User: The target is an NlpC/P60 domain-containing protein from the Patescibacteria group.

Target sequence: MIKNSQGSPMFRRLYVLENNQKRDILKNGELSCAYYVSSILKIFDLISQPHATVRSALGDMLKNGWRPTKNLKPGSILVWQEKKFSSGIIHKHLGFYLDQKKAISNDYKKGAPAIHHFTYGQTKTGRPKRKIVQILTHPIIK

Starting binder: MKKKKLSPEEELSKFFYELGEELAKEYGYKKSFDAAMGVFEIQYLKRLRELLEKGMDSKEAVEKLKKEAREKARQLFKEVVKIFKEAKKQ

Modelled complex:
């Protein structure tokens, strides 16, 4: 029987979060977007490990065959422009492109990953409400 | 069940561990999705604390969050797993 010790599943995940800069996620949850994307990519062995920051996740992706692209395909990684959070932290945002102008990424306000429009909607003049500043693809994505 | 009494936080964390194993089995993967559950667990623990601070019964709060989390995790993993499972199939 797995015990409720230092090595238990419960504490193992929390401990990794703190050791891998996931402390910032525990403080405000605002950095969990990179962890969501990278933990999913790790399931499919498309990254070396999960990451708590956008910068480290992107670096690892590039080491694992991800490359910049201008094309949106299901599974592309979307990098959105920086946004200042209530904590004062400023960082880019990560998510997956799904299809039909929809994306999935962690939603800090909802407290979970959520499906949303890939530019968070449009302004009255049709411009993105949140700019996509980079798109990444991988050779396995058709 | 009358054994070790888990705190509400520990019960919810255990739930996410089990959900990670459940989803992996459902999608035919031998490795647990436990790491991926971390993003849900962190945020749901915050929500649990908020509910308890507002006076909700701890058992009620935990069960409410488990139900919501299971539904959301299945929906969101279905969308992403579908894409990458197809890509890996080549």
């Amino acid at each position: 029987m797995i015990k409720n010790s230092q090595g238990s599943p419960m504490f193992r995940r929390l401990y990794v979060l703190e050791n891998n800069q996931k402390r910032d996620i525990l403080k405000n949850g605002e950095l969990s977007c990179a962890y969501y994307v990278s933990s999913i990519l790790k399931i499919f062995d498309l990254i070396s490990q999960p990451h708590a920051t956008v910068r480290s996740a992107l670096g690892d992706m590039l080491k694992n065959g991800w490359r910049p692209t201008k094309n949106l395909k299901p599974g592309s990684i979307l990098v959105w422009q920086e946004k200042k959070f209530s904590s004062g932290i400023i960082h880019k945002h990560l998510g997956f492109y799904l299809d039909q102008k929809k994306a999935i990424s962690n939603d800090y306000k909802k407290g979970a990953p959520a499906i949303h429009h890939f530019t968070y909607g449009q302004t009255k003049t049709g411009r993105p409400k949140r700019k996509i500043v980079q798109i990444l693809t991988h050779p396995i994505i058709k | 069940m009358k054994k070790k009494k888990l705190s509400p936080e520990e019960e919810l964390s255990k739930f996410f561990y089990e959900l990670g194993e459940e989803l992996a089995k459902e999608y035919g993967y031998k490795k647990s999705f436990d790491a991926a559950m971390g993003v849900f667990e962190i945020q749901y623990l915050k929500r649990l604390r908020e509910l308890l601070e507002k006076g909700m019964d701890s058992k009620e709060a935990v069960e409410k969050l488990k139900k919501e989390a299971r539904e959301k995790a299945r929906q969101l993993f279905k969308e992403v797993v579908k894409i990458f499972k197809e890509a890996k199939k080549q």

Expert: All structures and binding effects here are computed predictions, with no experimental measurements behind them.

User: What do the binder swaps K4E, Y17Q and V81A do?

Expert: Predicted binding is far weaker than for the starting design. Loop residue K4 and helix 1 residue Y17 lose faint contacts with target M1 and R12, while A81 in helix 3 still meets target F44. Elsewhere, binder Q43 loses its hydrogen bonds to target N106 and the A112 backbone. That may matter, but no single swap can be blamed.

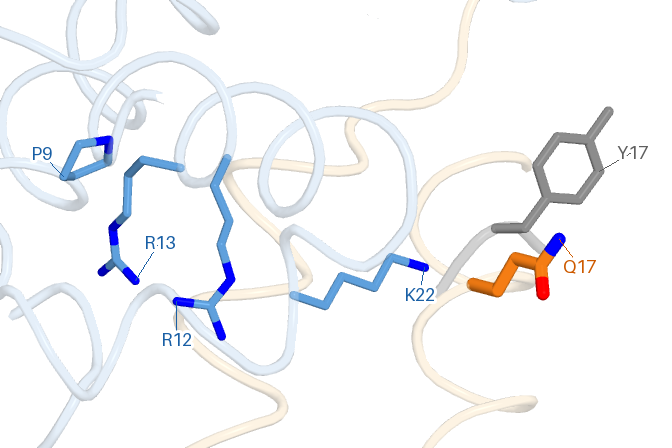
Y17Q near target R12 and R13, with the old side chain gray, the new one orange and target residues blue. The close-ups each come from a single predicted structure, whose polar contacts are dashed; a bond that most other predictions lack is treated as absent in the text.

User: What about F16L with F40H?

Expert: This mutant scores far below the start. Position 16 in helix 1 has no stable target contact with either residue. In helix 2, F40 lies against target A112 and P113, whereas histidine keeps only P113. A smaller, more polar ring may suit that nonpolar patch less well, though F16L could also affect the binder's fold.

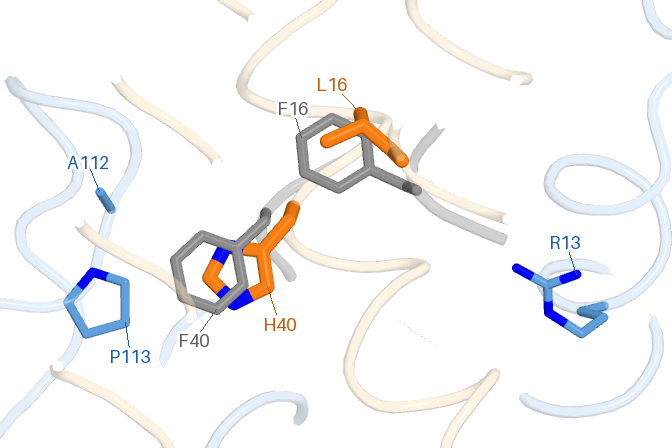
F40H and F16L, with target R13, A112 and P113.

User: And D34N with V81N?

Expert: Predicted affinity falls relative to the start. Removing the charge from D34 in helix 2 trades a salt bridge with target R12 for a glancing contact with target F11. Polar N81 loses the valine's packing against target F44, and the binder shifts. Either loss could contribute.

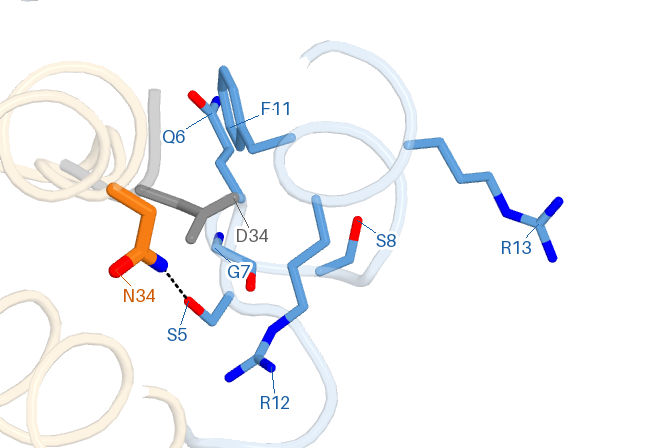
D34N beside target F11, R12 and R13.

User: How do E10D and F84G fare?

Expert: The mutant is expected to be a far weaker binder than the start. E10 in helix 1 only grazes target M10, but F84 in helix 3 sits among target L41, F44, L46, W66, G75 and F96. Glycine would leave that hydrophobic pocket empty, which is the likelier cause. The mutant cannot be placed reliably, so its contacts are unknown.

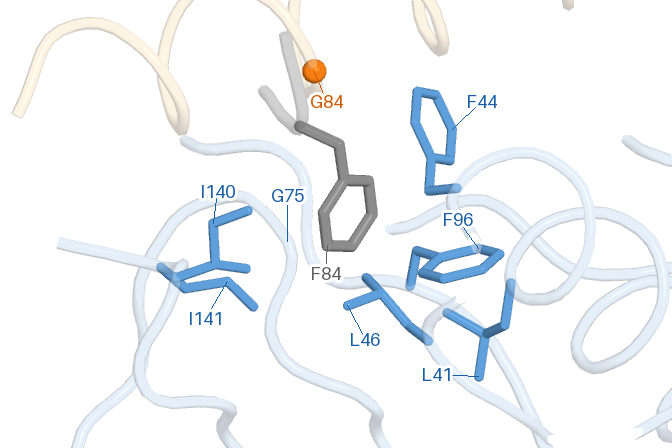
F84G among target L41, F44, L46 and F96.

User: What happens with I42S, E79D and K88R?

Expert: Predicted binding is about the same, so the start remains the running best. S42 in helix 2 keeps the isoleucine's contact with target L26 and adds hydrogen bonds to target D24 and the G29 backbone. In helix 3, D79 stays peripheral, and R88 preserves the lysine's contacts with target F44 and I140. The new hydrogen bonds may only repay the cost of taking polar groups out of water.

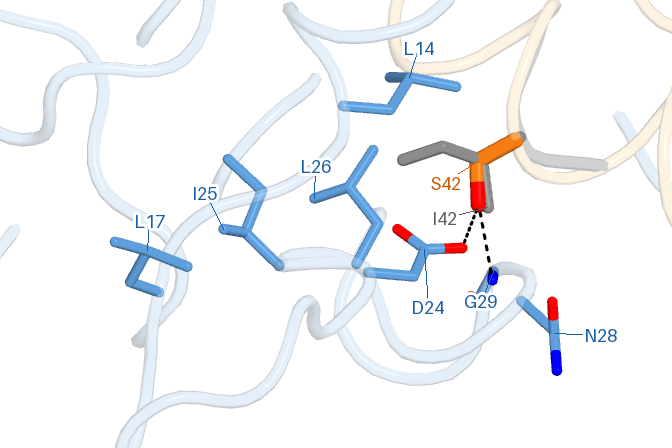
I42S near target D24, L26 and G29.

User: What about Y17L, D34K and Q43F?

Expert: Predicted affinity drops far below that of the start. F43 in helix 2 still lies against target G111 and A112, but its ring cannot make glutamine's hydrogen bonds. K34 loses the salt bridge to target R12, L17 settles against target F11, and the binder moves. Lost polar pairing is a plausible cause, although the swaps are not separated.

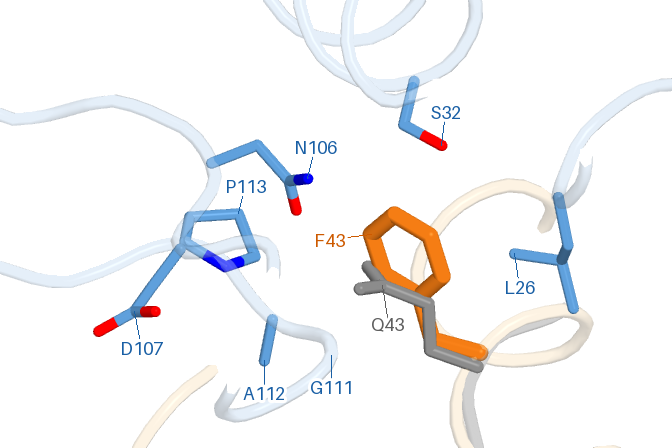
Q43F beside target N106, G111 and A112.

User: And L45M with F84I?

Expert: This pair is predicted to bind far more weakly than the start. L45 in helix 2 makes no lasting target contact, and the mutant has no dependable docked arrangement to inspect. Isoleucine is hydrophobic but shorter and branched, so the pocket around binder position 84 may need the reach and flat shape of a ring.

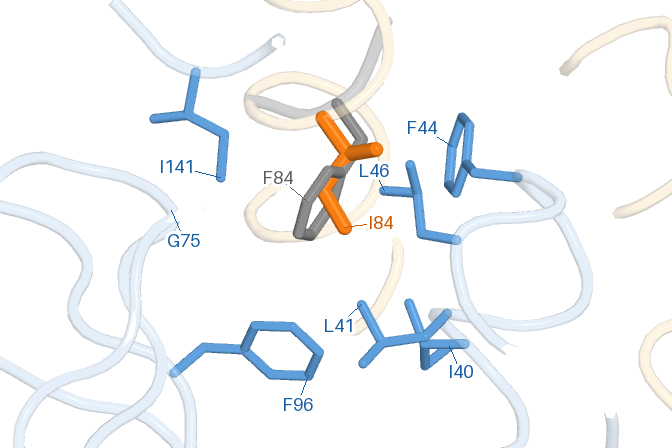
F84I among target L41, F44, L46 and F96.

User: What do F16P and A36G do?

Expert: The mutant scores far below the start. Position 16 remains off the interface, and position 36 in helix 2 only skims the target helix around S39 before and after. The binder shifts, however, and its Q43 loses its hydrogen bonds. Proline and glycine both tend to destabilize helices, so the damage may come through the binder's shape.

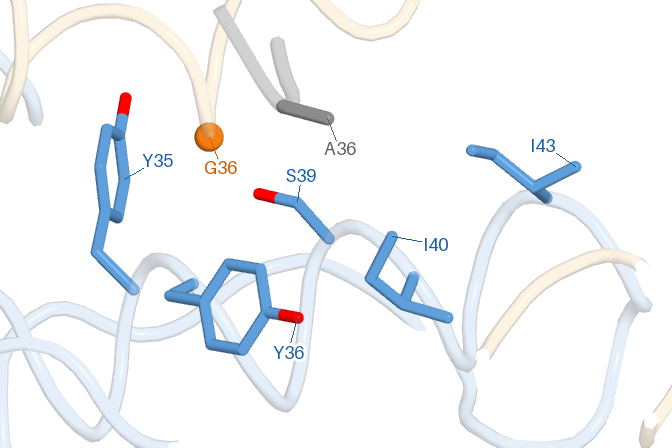
A36G near target Y35, Y36 and S39.

User: How about F40Y with L76D?

Expert: Predicted binding is stronger, and this mutant becomes the running best. Y40 keeps the ring's contacts with target A112 and P113. In helix 3, D76 retains target I104 and P113 but gives up the leucine's contacts with A114 and I115. Binder K31 and K72 gain hydrogen bonds to the target backbone at I43 and P113, respectively. These may offset the lost packing, but neither swap can be credited alone.

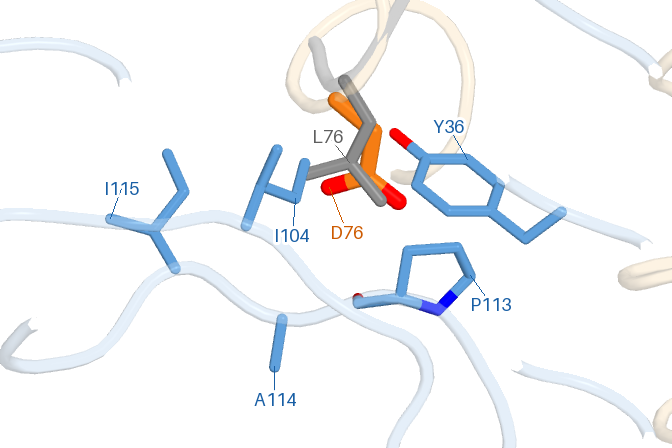
L76D beside target I104, P113, A114 and I115.

User: On that background, what do G38S, K72Q and V80I do?

Expert: Predicted affinity rises, and all three swaps are carried forward. In helix 3, V80 touches target I40 and F96, while the larger I80 reaches I40, F44 and I104, perhaps filling that hydrophobic surface better. Q72 keeps the bond to the target P113 backbone, and S38 in helix 2 only brushes target Y35. As the binder shifts, its Y40 gains a hydrogen bond to target Y36 and its K31 loses a salt bridge to target D45, so the cause is uncertain.

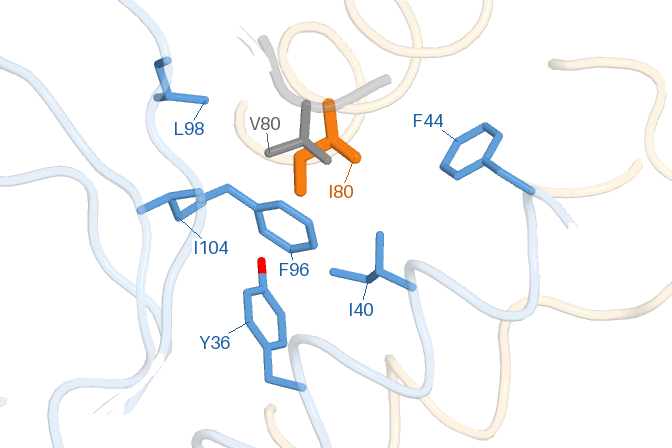
V80I among target I40, F44, F96 and I104.

User: What about A35G with Y40F?

Expert: It scores level with the running best, which stays in place. G35 in helix 2 loosens the alanine's contact with target Y35. F40 loses the hydrogen bond to target Y36 but lies against target A112 and P113, while binder K31 regains its salt bridge. The tyrosine hydroxyl seems dispensable, at least in this combination.

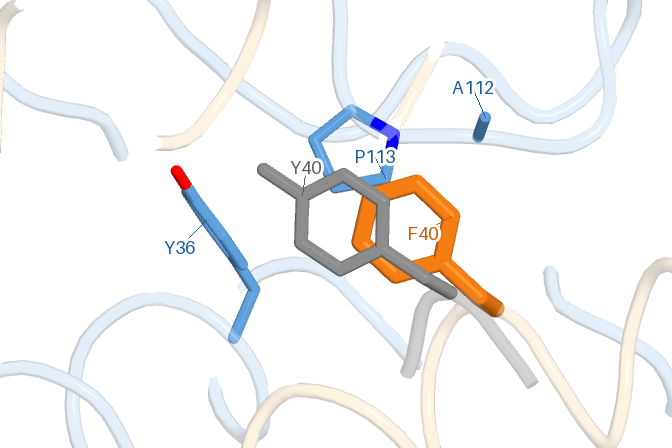
Y40F near target Y36, A112 and P113.

User: And Y29G, V39A and Q43L?

Expert: This mutant is expected to be a much weaker binder than the running best. Loop position 29 lets go of target F44. In helix 2, A39 keeps target Y35 and Y36 but no longer reaches S32, N106 or P113. L43 preserves glutamine's packing without its hydrogen bonds to target N106 and A112. Each swap removes something, so the cost may be shared.

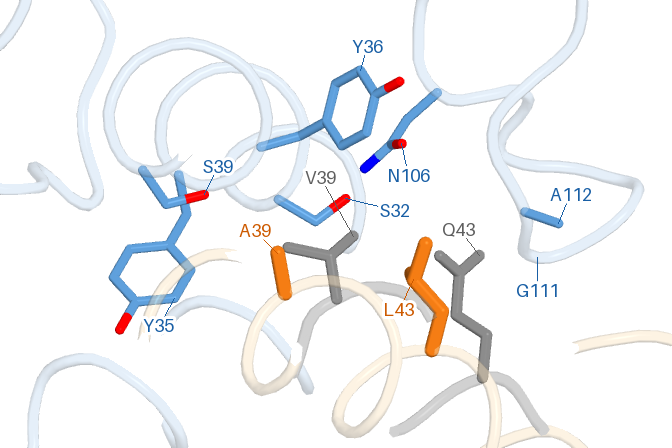
Q43L and V39A, with target Y35, Y36, N106 and A112.

User: What comes of K46M with Q90H?

Expert: Predicted affinity is essentially unchanged, and neither swap is kept. K46 in helix 2 and Q90 at the binder's tail have only slight contacts with target N28 and K142. Both disappear, apparently at little cost.

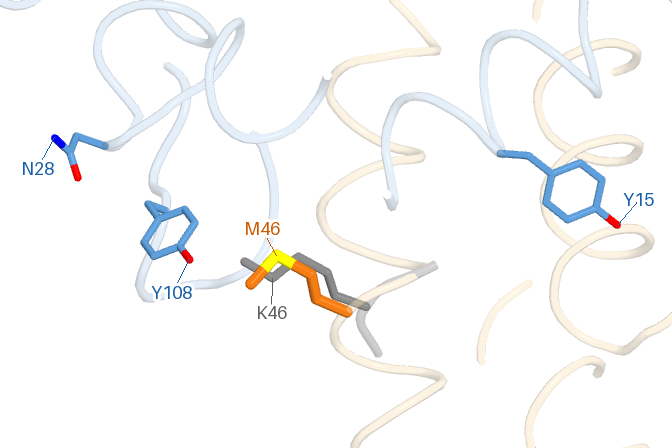
K46M near target N28 and Y108.

User: How about S38N with Q90D?

Expert: The mutant is predicted to bind about as tightly as the running best, which stands. N38 grazes target L26 as well as Y35, and D90 stays at the fringe of target K142. An opposite charge nearby evidently does not guarantee a salt bridge, perhaps because the tail is mobile.

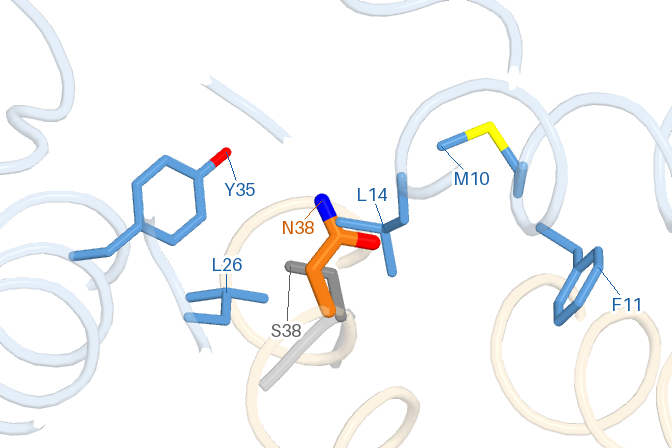
S38N near target L26 and Y35.

User: What do K14A and E41D do?

Expert: Predicted binding holds steady, so both are left behind. Neither original residue has a stable target contact. In a shifted arrangement, A14 in helix 1 meets target R12, D41 in helix 2 hydrogen bonds to target N19, and binder E18 pairs with target R12. Binder I80 loses target F44, so gains and losses may cancel.

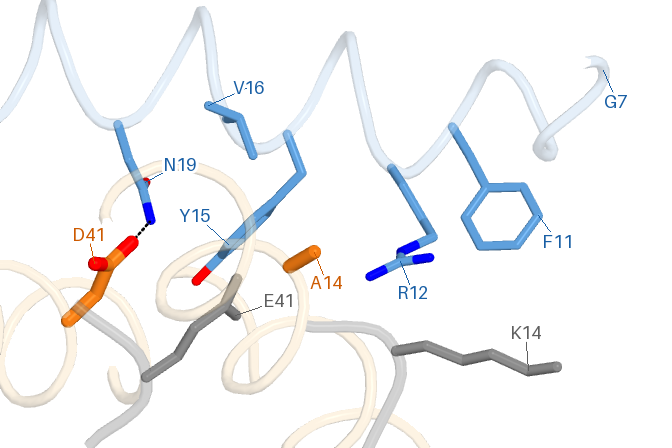
E41D and K14A, with target R12 and N19.

User: And F77W with Q90H?

Expert: This scores about the same as the running best and does not replace it. In helix 3, W77 adds target F44 to the phenylalanine's contact with target I40, while H90 skims target I140. Binder K31 and D34 regain salt bridges, but binder F84 and K88 each lose some packing. The larger ring appears tolerated, with no clear benefit.

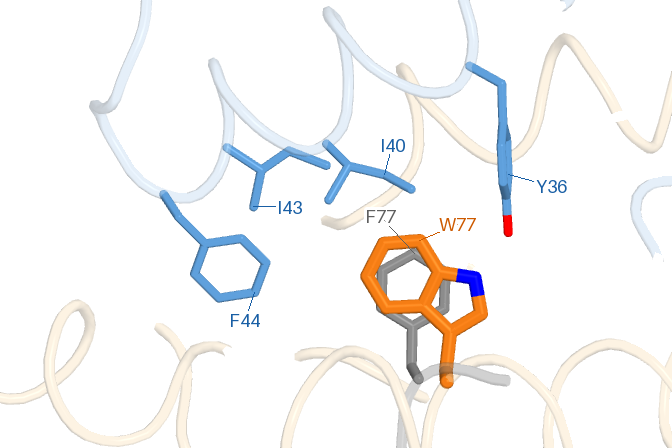
F77W beside target I40 and F44.

User: What happens with V39A and F84P?

Expert: Predicted affinity falls steeply from the running best. A39 holds only target Y36 and P113, and P84 retains only target F44 from the phenylalanine's pocket. Proline may also distort helix 3, consistent with binder I83 leaving target P74 and L98, and binder K88 losing its bond to the target F44 backbone.

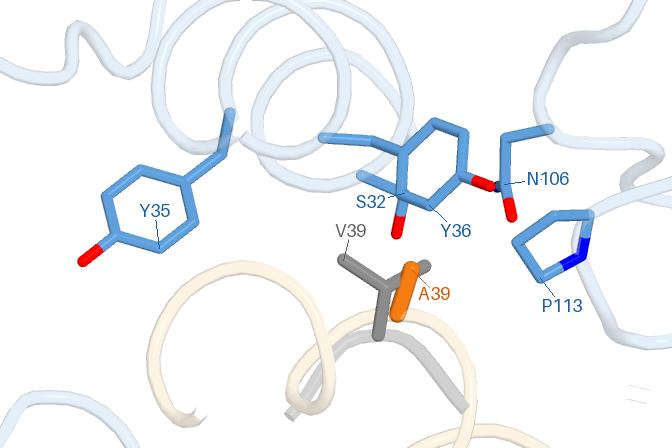
V39A among target Y35, Y36 and P113.

User: What about Y29I with D34Q?

Expert: The mutant is predicted to bind more tightly and becomes the running best. I29 rests against target F44 as tyrosine does, and position 34 has no stable contact before or after. Nearby, binder K31 regains its salt bridge to target D45 and meets target I43, though some packing is lost elsewhere. The loop may sit better, but the swapped residues' own contacts do not explain the gain.

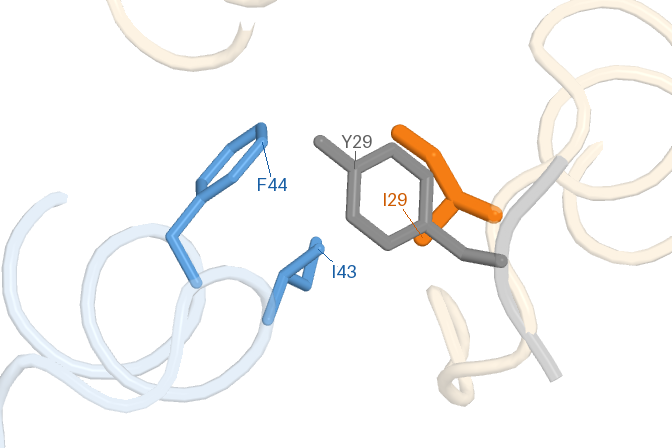
Y29I beside target I43 and F44.

User: And K31D with Q34E?

Expert: Predicted binding is far weaker, so the running best stays. D31 still touches target I43, but it puts a negative charge beside target D45, where lysine forms a salt bridge. E34 only grazes target R12. Turning attraction into repulsion is the likeliest cause, though the swaps come together.

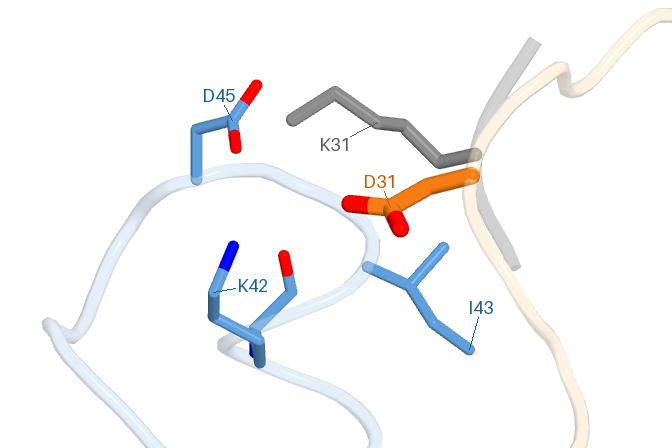
K31D near target I43 and D45.

User: Which design is best overall?

Expert: It is the one carrying Y29I, D34Q, G38S, F40Y, K72Q, L76D and V80I, which is expected to be a far stronger binder than the start.

Final sequence: MKKKKLSPEEELSKFFYELGEELAKEYGIKKSFQAAMSVYEIQYLKRLRELLEKGMDSKEAVEKLKKEAREQARQDFKEIVKIFKEAKKQ

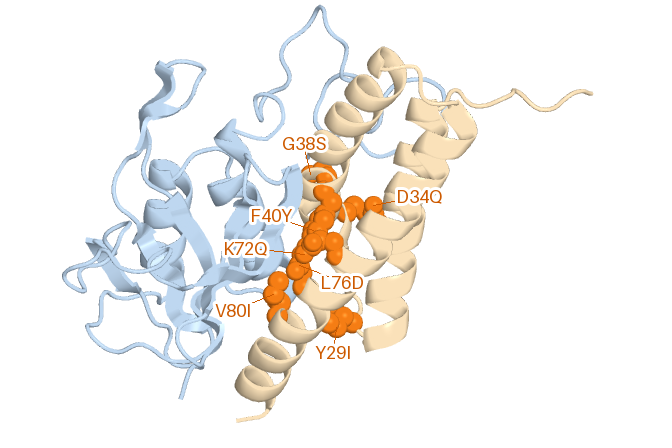
The final complex, with the target pale blue, the binder pale orange and side chains that differ from the start as orange spheres.

User: What does this target want from a binder?

Expert: The predictions favor a hydrophobic face on helix 3. Binder F84 fills the pocket formed by target L41, F44, L46, G75 and F96, supported by isoleucine at binder position 80 and an aromatic ring at 77, both against target I40.

On helix 2, they favor valine at 39 against target Y35, Y36 and P113, tyrosine or phenylalanine at 40 over target P113, and glutamine at 43 to hydrogen bond with target N106. In the preceding loop, they favor a hydrophobic residue at 29 against target F44 and a positive charge at 31 facing target D45.

Because the swaps come in groups, these preferences are inferences. The predictions argue against shrinking binder positions 39 or 84, replacing V81 with a smaller or polar residue, making 43 nonpolar, making 31 acidic, or putting proline in the helices. Extra polar contacts around binder positions 41 and 42 bring no clear predicted gain.